Researcher: The target is a methyltransferase type 11 domain-containing protein from Burkholderiales, possibly just one domain of it: MAIDTLCADLADWAPPAASVDAVVLVFVHLRPALRTLVHQRLARALVPGGWLLIEAFHPEQLGRPSGGPKEADMLFTHELLRADFAGLLDEVVAWQGEVQLDEGPGHQGAGVVTRWLGRPPT

The starting design is a 67-residue minibinder: MKFIKNAYGYESKDDKKTEKEKRKIFKNVLKRIKDIFGLKKPKEYEKFKRILAFVPDEKGNIHILRV

Where does it sit?

Modeller: The structures and outcomes here are all in silico predictions, not measurements. The binder's third strand pairs with target residues 21 to 26, and its fourth with target D4 and L6. Its first helix covers target V24, W51 and L53, beside the charged E55, E103 and R115.

Researcher: What does R32Q/K47Y/I64Y do to the binder?

Modeller: Predicted binding is sharply reduced, and no reliable pose emerges. Binder R32 loses the charge that paired with target E55 and E103, while a bulky tyrosine replaces I64, which lay against target L6 and W13. K47 only grazed target D21. The blame cannot be assigned to one swap.

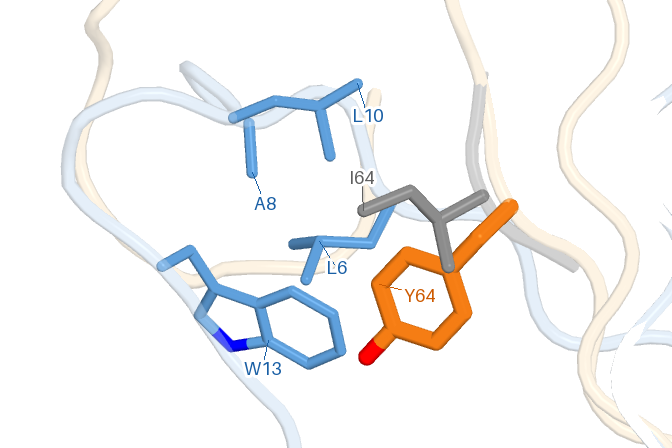
I64Y near target L6, A8, L10 and W13, with the old side chain gray, the new one orange and target residues blue. Throughout, dashed lines are the polar contacts of just the one model drawn; only those that persist from model to model count as bonds in the text.

Researcher: What about F54L, in the third strand?

Modeller: Predicted binding is unchanged. Leucine keeps the backbone hydrogen bonds to target V24 and V26 and the packing on L25, but loses the ring's reach to L10, W13 and L42. The ring appears dispensable. The starting design stays.

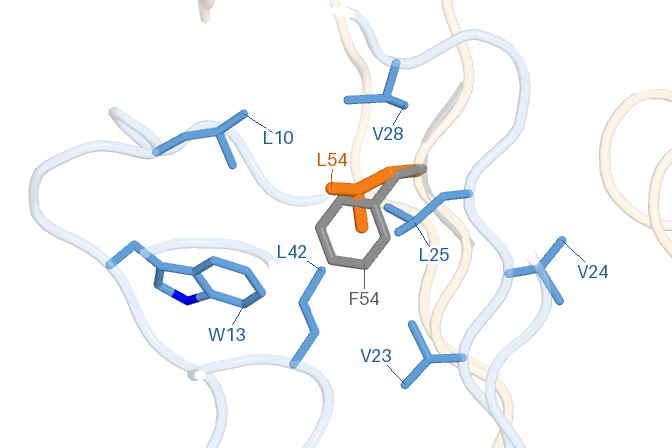
F54L among target L10, W13, L25 and L42.

Researcher: And E11Q/K17V/R32M?

Modeller: This leaves predicted binding unchanged. Binder positions 11 and 17 have no lasting target contact before or after. Methionine 32 gives up the salt bridges to target E55 and E103 but lies against V26 and E55, so a long uncharged chain may serve here too.

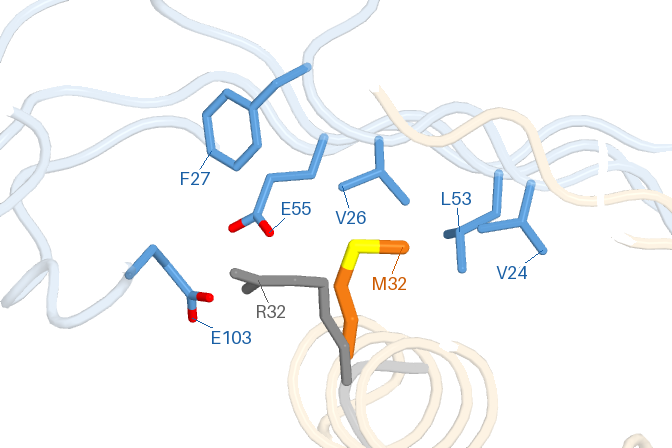
R32M beside target V26, E55 and E103.

Researcher: How does E11K/F54L/P56T fare?

Modeller: It is predicted to stabilize the complex and becomes the best design so far. Binder K11, in the second strand, now touches target D9, an acid that should suit lysine better than glutamate. Proline 56 rested on target V26 and F27 but had no backbone NH to donate. Threonine adds a backbone hydrogen bond with V26, extending the strand pairing, and also bonds to the backbone of F27. F54L alone was neutral, so the gain probably involves one or both of the other swaps.

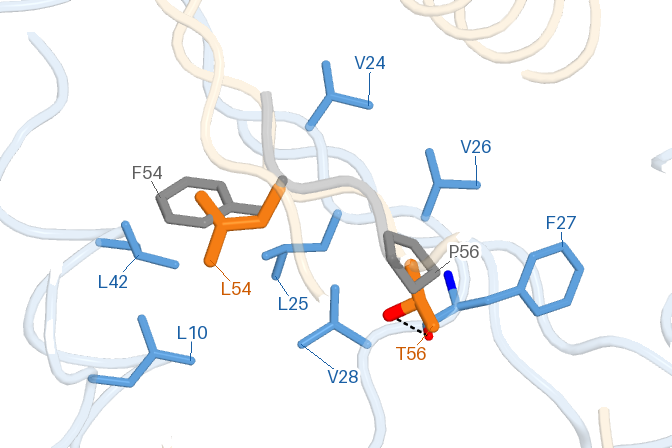
F54L and P56T along target V24, L25, V26 and F27.

Researcher: With those three carried forward, what does I4F do?

Modeller: Predicted binding is unchanged. Isoleucine, in the binder's first strand, had no stable contact, and phenylalanine merely brushes target D9.

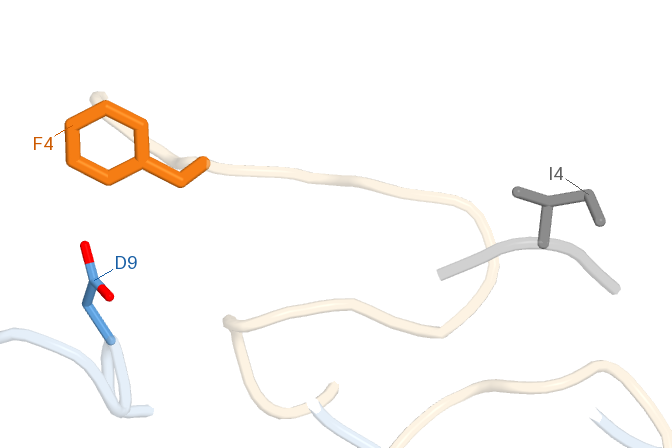
I4F near target D9, with the old binder laid onto the new pose.

Researcher: And D35R, in the first helix?

Modeller: Predicted binding holds level. Aspartate grazed target R115. Arginine forms a salt bridge with target E55 but brings its positive charge close to R115, and the two effects may cancel.

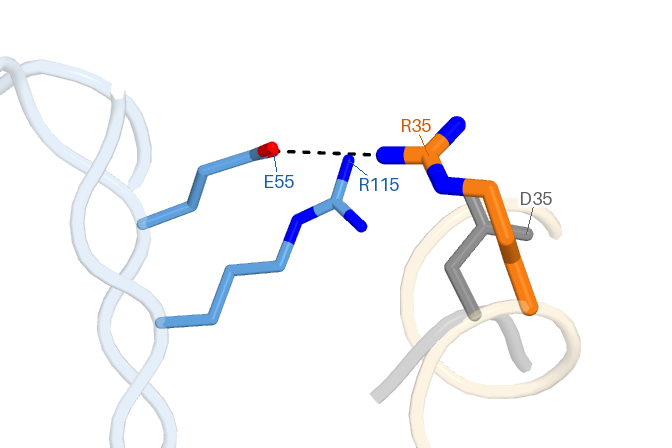
D35R with target E55 and R115.

Researcher: What about N28D, in the same helix?

Modeller: Predicted binding is unchanged. Asparagine made only a glancing contact with target E103, and aspartate makes no steady one, so little seems to be lost.

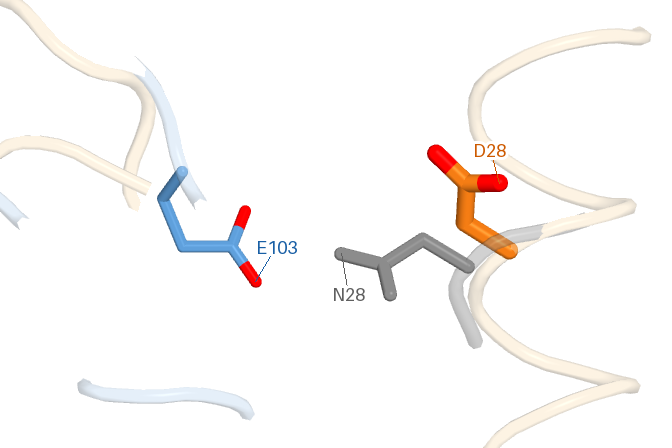
N28D near target E103.

Researcher: What happens with V29I/A53V/I64W?

Modeller: The design is predicted to destabilize the complex greatly, and the pose moves. Binder I29 only skims target V24, where valine packed, while V53 now presses on it. Tryptophan 64 reaches target L10 and L42 but loses the backbone pairing with L6. Binder Y10 and S12 also lose their hydrogen bonds to the target backbone. Added bulk may pry the chains apart, though no swap is isolated.

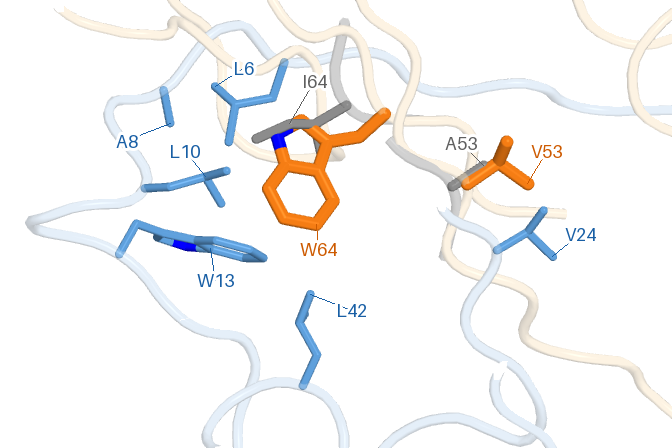
I64W and A53V with target L6, L10, W13, V24 and L42.

Researcher: And A7R, in a binder loop?

Modeller: It leaves predicted binding where it was. Alanine lightly touched target L30, R31 and L34, and arginine finds no steady partner.

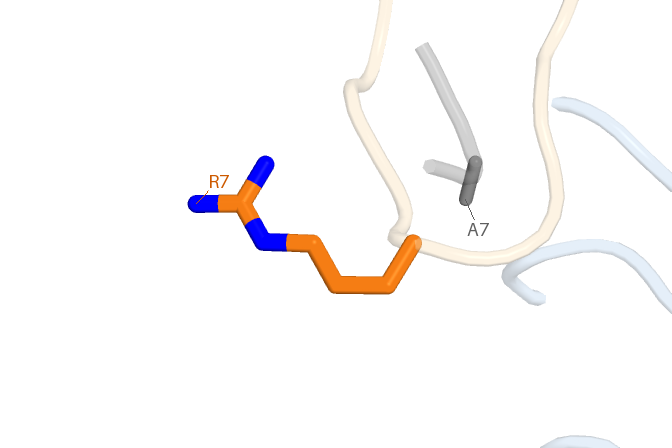
A7R, with the old binder laid onto the new pose and no target residue close enough to draw.

Researcher: How about I33M/I36Q/R66N?

Modeller: Predicted binding is reduced. In the first helix, methionine 33 loses isoleucine's contact with target W51, and polar glutamine 36 loses target L53. Asparagine 66 retains the backbone pairing with target D4. Poorer coverage of the hydrophobic patch is a plausible cause, but the swaps come together.

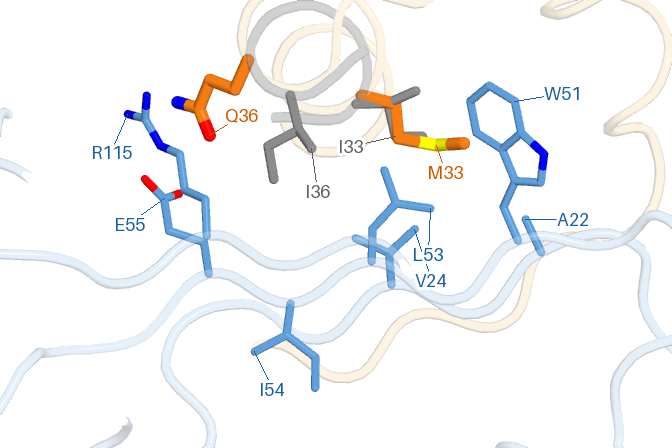
I36Q and I33M over target V24, W51, L53 and R115.

Researcher: What does K22I/V55M/I64L do?

Modeller: It is predicted to destabilize the complex. Binder I22, in the first helix, still rests on target I3 and T5 but cannot make lysine's hydrogen bond to the I3 backbone. Methionine 55 only grazes target V26, where valine packed. Leucine 64 keeps isoleucine's contacts, although it generally suits strands less well. Any of the three could contribute.

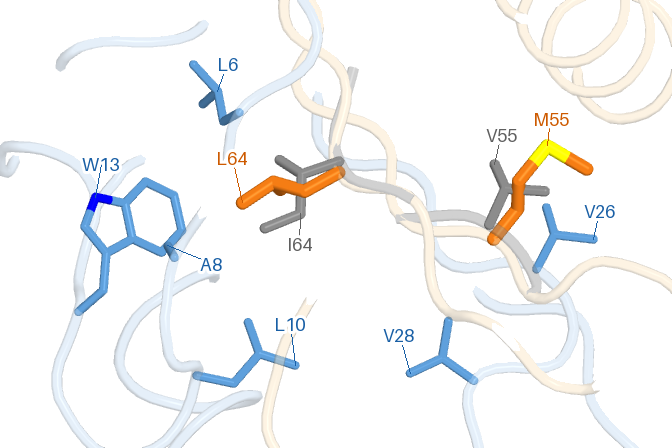
I64L and V55M with target L6, W13, V26 and V28.

Researcher: And F37Y/D57H/L65H?

Modeller: Predicted binding is greatly reduced, with a displaced pose. Binder Y37 keeps the packing on target W51 and L117 and adds a hydrogen bond to R119. H57 loses a faint contact with target H107, and H65 lies on target T5 where leucine covered I3. Binder Y10, K11 and S12 lose contacts too. The local changes do not reveal which swap moves the binder.

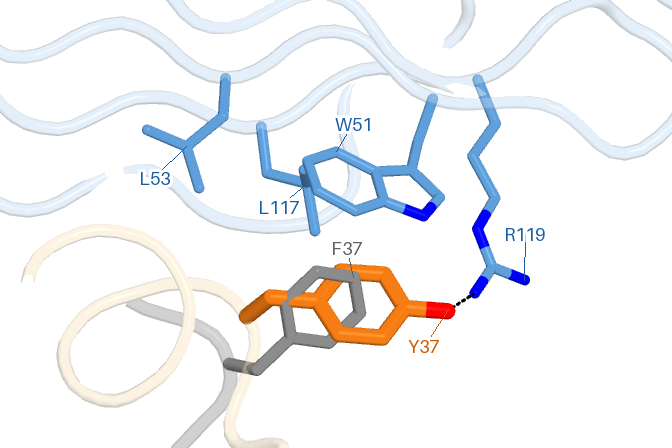
F37Y with target W51, L53, L117 and R119.

Researcher: What about N28K?

Modeller: Predicted binding is improved, making this the best design so far. Lysine lies against target E103, which asparagine hardly reached. Its length and positive charge plausibly suit that acid, whereas the short, negative aspartate gained nothing, though no salt bridge is evident. Binder I36 and L54 also gain contacts with target L117 and L10, respectively.

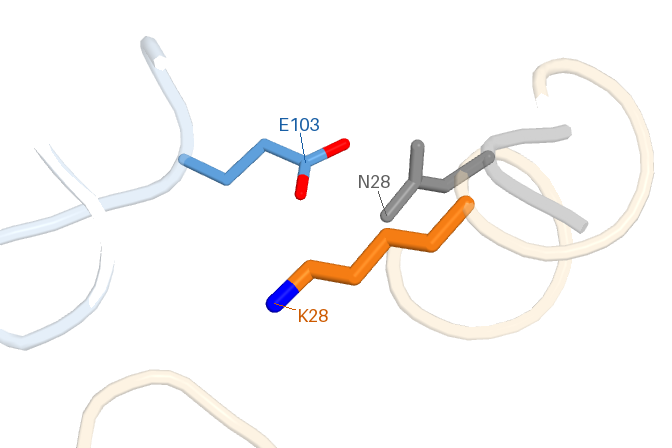
N28K beside target E103.

Researcher: Keeping K28, what does S12A do?

Modeller: Predicted binding is unchanged, although this binder loop residue loses its hydrogen bonds to the backbone of target L6 and A8. The contacts do not explain that tolerance.

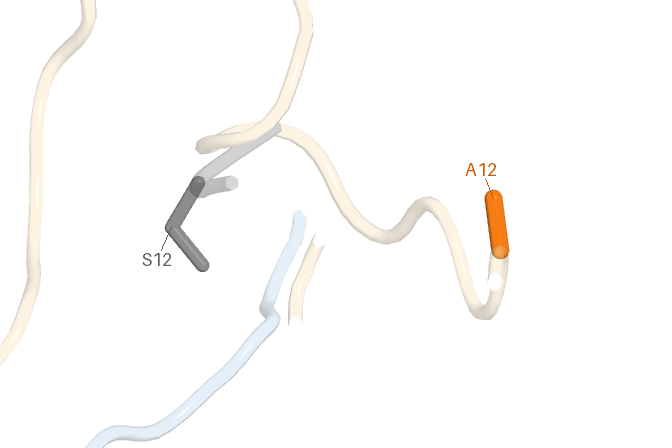
S12A, with the old binder laid onto the new pose and no target residue within drawing range.

Researcher: And E58R, just after the third strand?

Modeller: That swap is predicted to destabilize the complex. Glutamate lay against target G104 and P105, while arginine keeps only P105. Binder K28 also loses target E103, so the swap may unsettle the fit along this whole target loop.

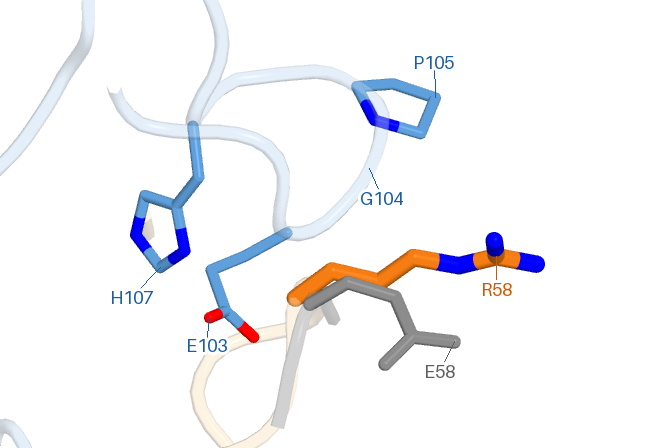
E58R beside target E103, G104, P105 and H107.

Researcher: What about R23E, in the first helix?

Modeller: Predicted binding is unchanged. Either residue only brushes target I3, which may be why reversing the charge matters little.

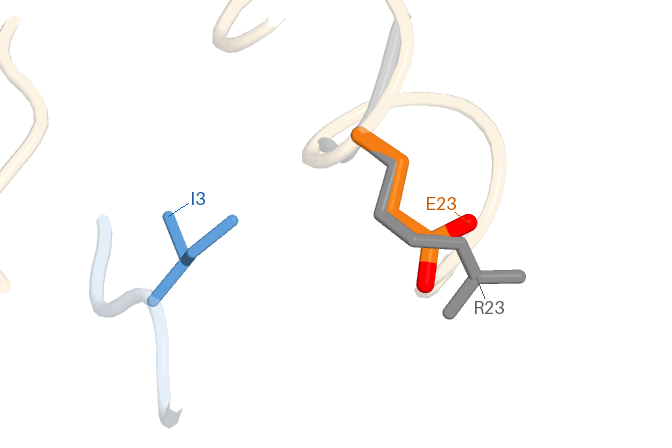
R23E near target I3.

Researcher: Which design is best overall?

Modeller: The one carrying E11K/N28K/F54L/P56T, with a confidently modelled interface and predicted binding much improved over the start: MKFIKNAYGYKSKDDKKTEKEKRKIFKKVLKRIKDIFGLKKPKEYEKFKRILALVTDEKGNIHILRV

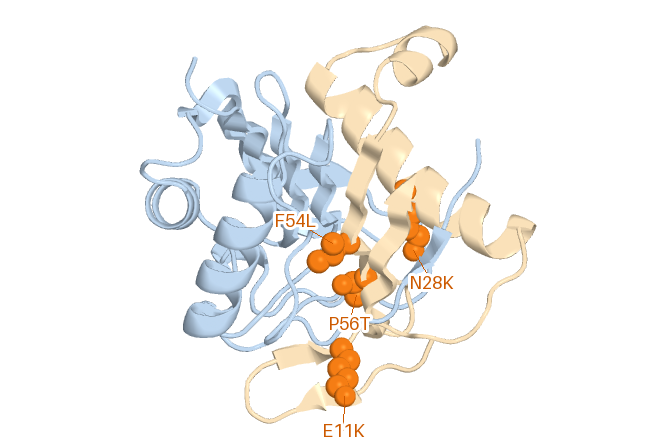
The whole final complex, with the target pale blue, the binder pale orange and side chains that differ from the start as orange spheres.

Researcher: So what does this target want from a binder?

Modeller: The predictions favor backbone pairing through binder R50, L52, L54 and T56, with I64 and R66 pairing along target L6 and D4. Leucine suffices at 54, and threonine at 56 offers hydrogen bonds that proline cannot. The helix covers the target's hydrophobic patch with V29, I33, I36 and F37. The clearest single-swap preferences are lysine at 28, facing target E103, and glutamate over arginine at 58. Lysine at 11, beside target D9, may also help.

The predictions argue for avoiding large aromatics at 64, polar replacements at 36 or 65, and loss of K22's hydrogen bond, though all those warnings come from combined swaps. The swaps tried at binder positions 4, 7, 12, 23 and 35 make little predicted difference.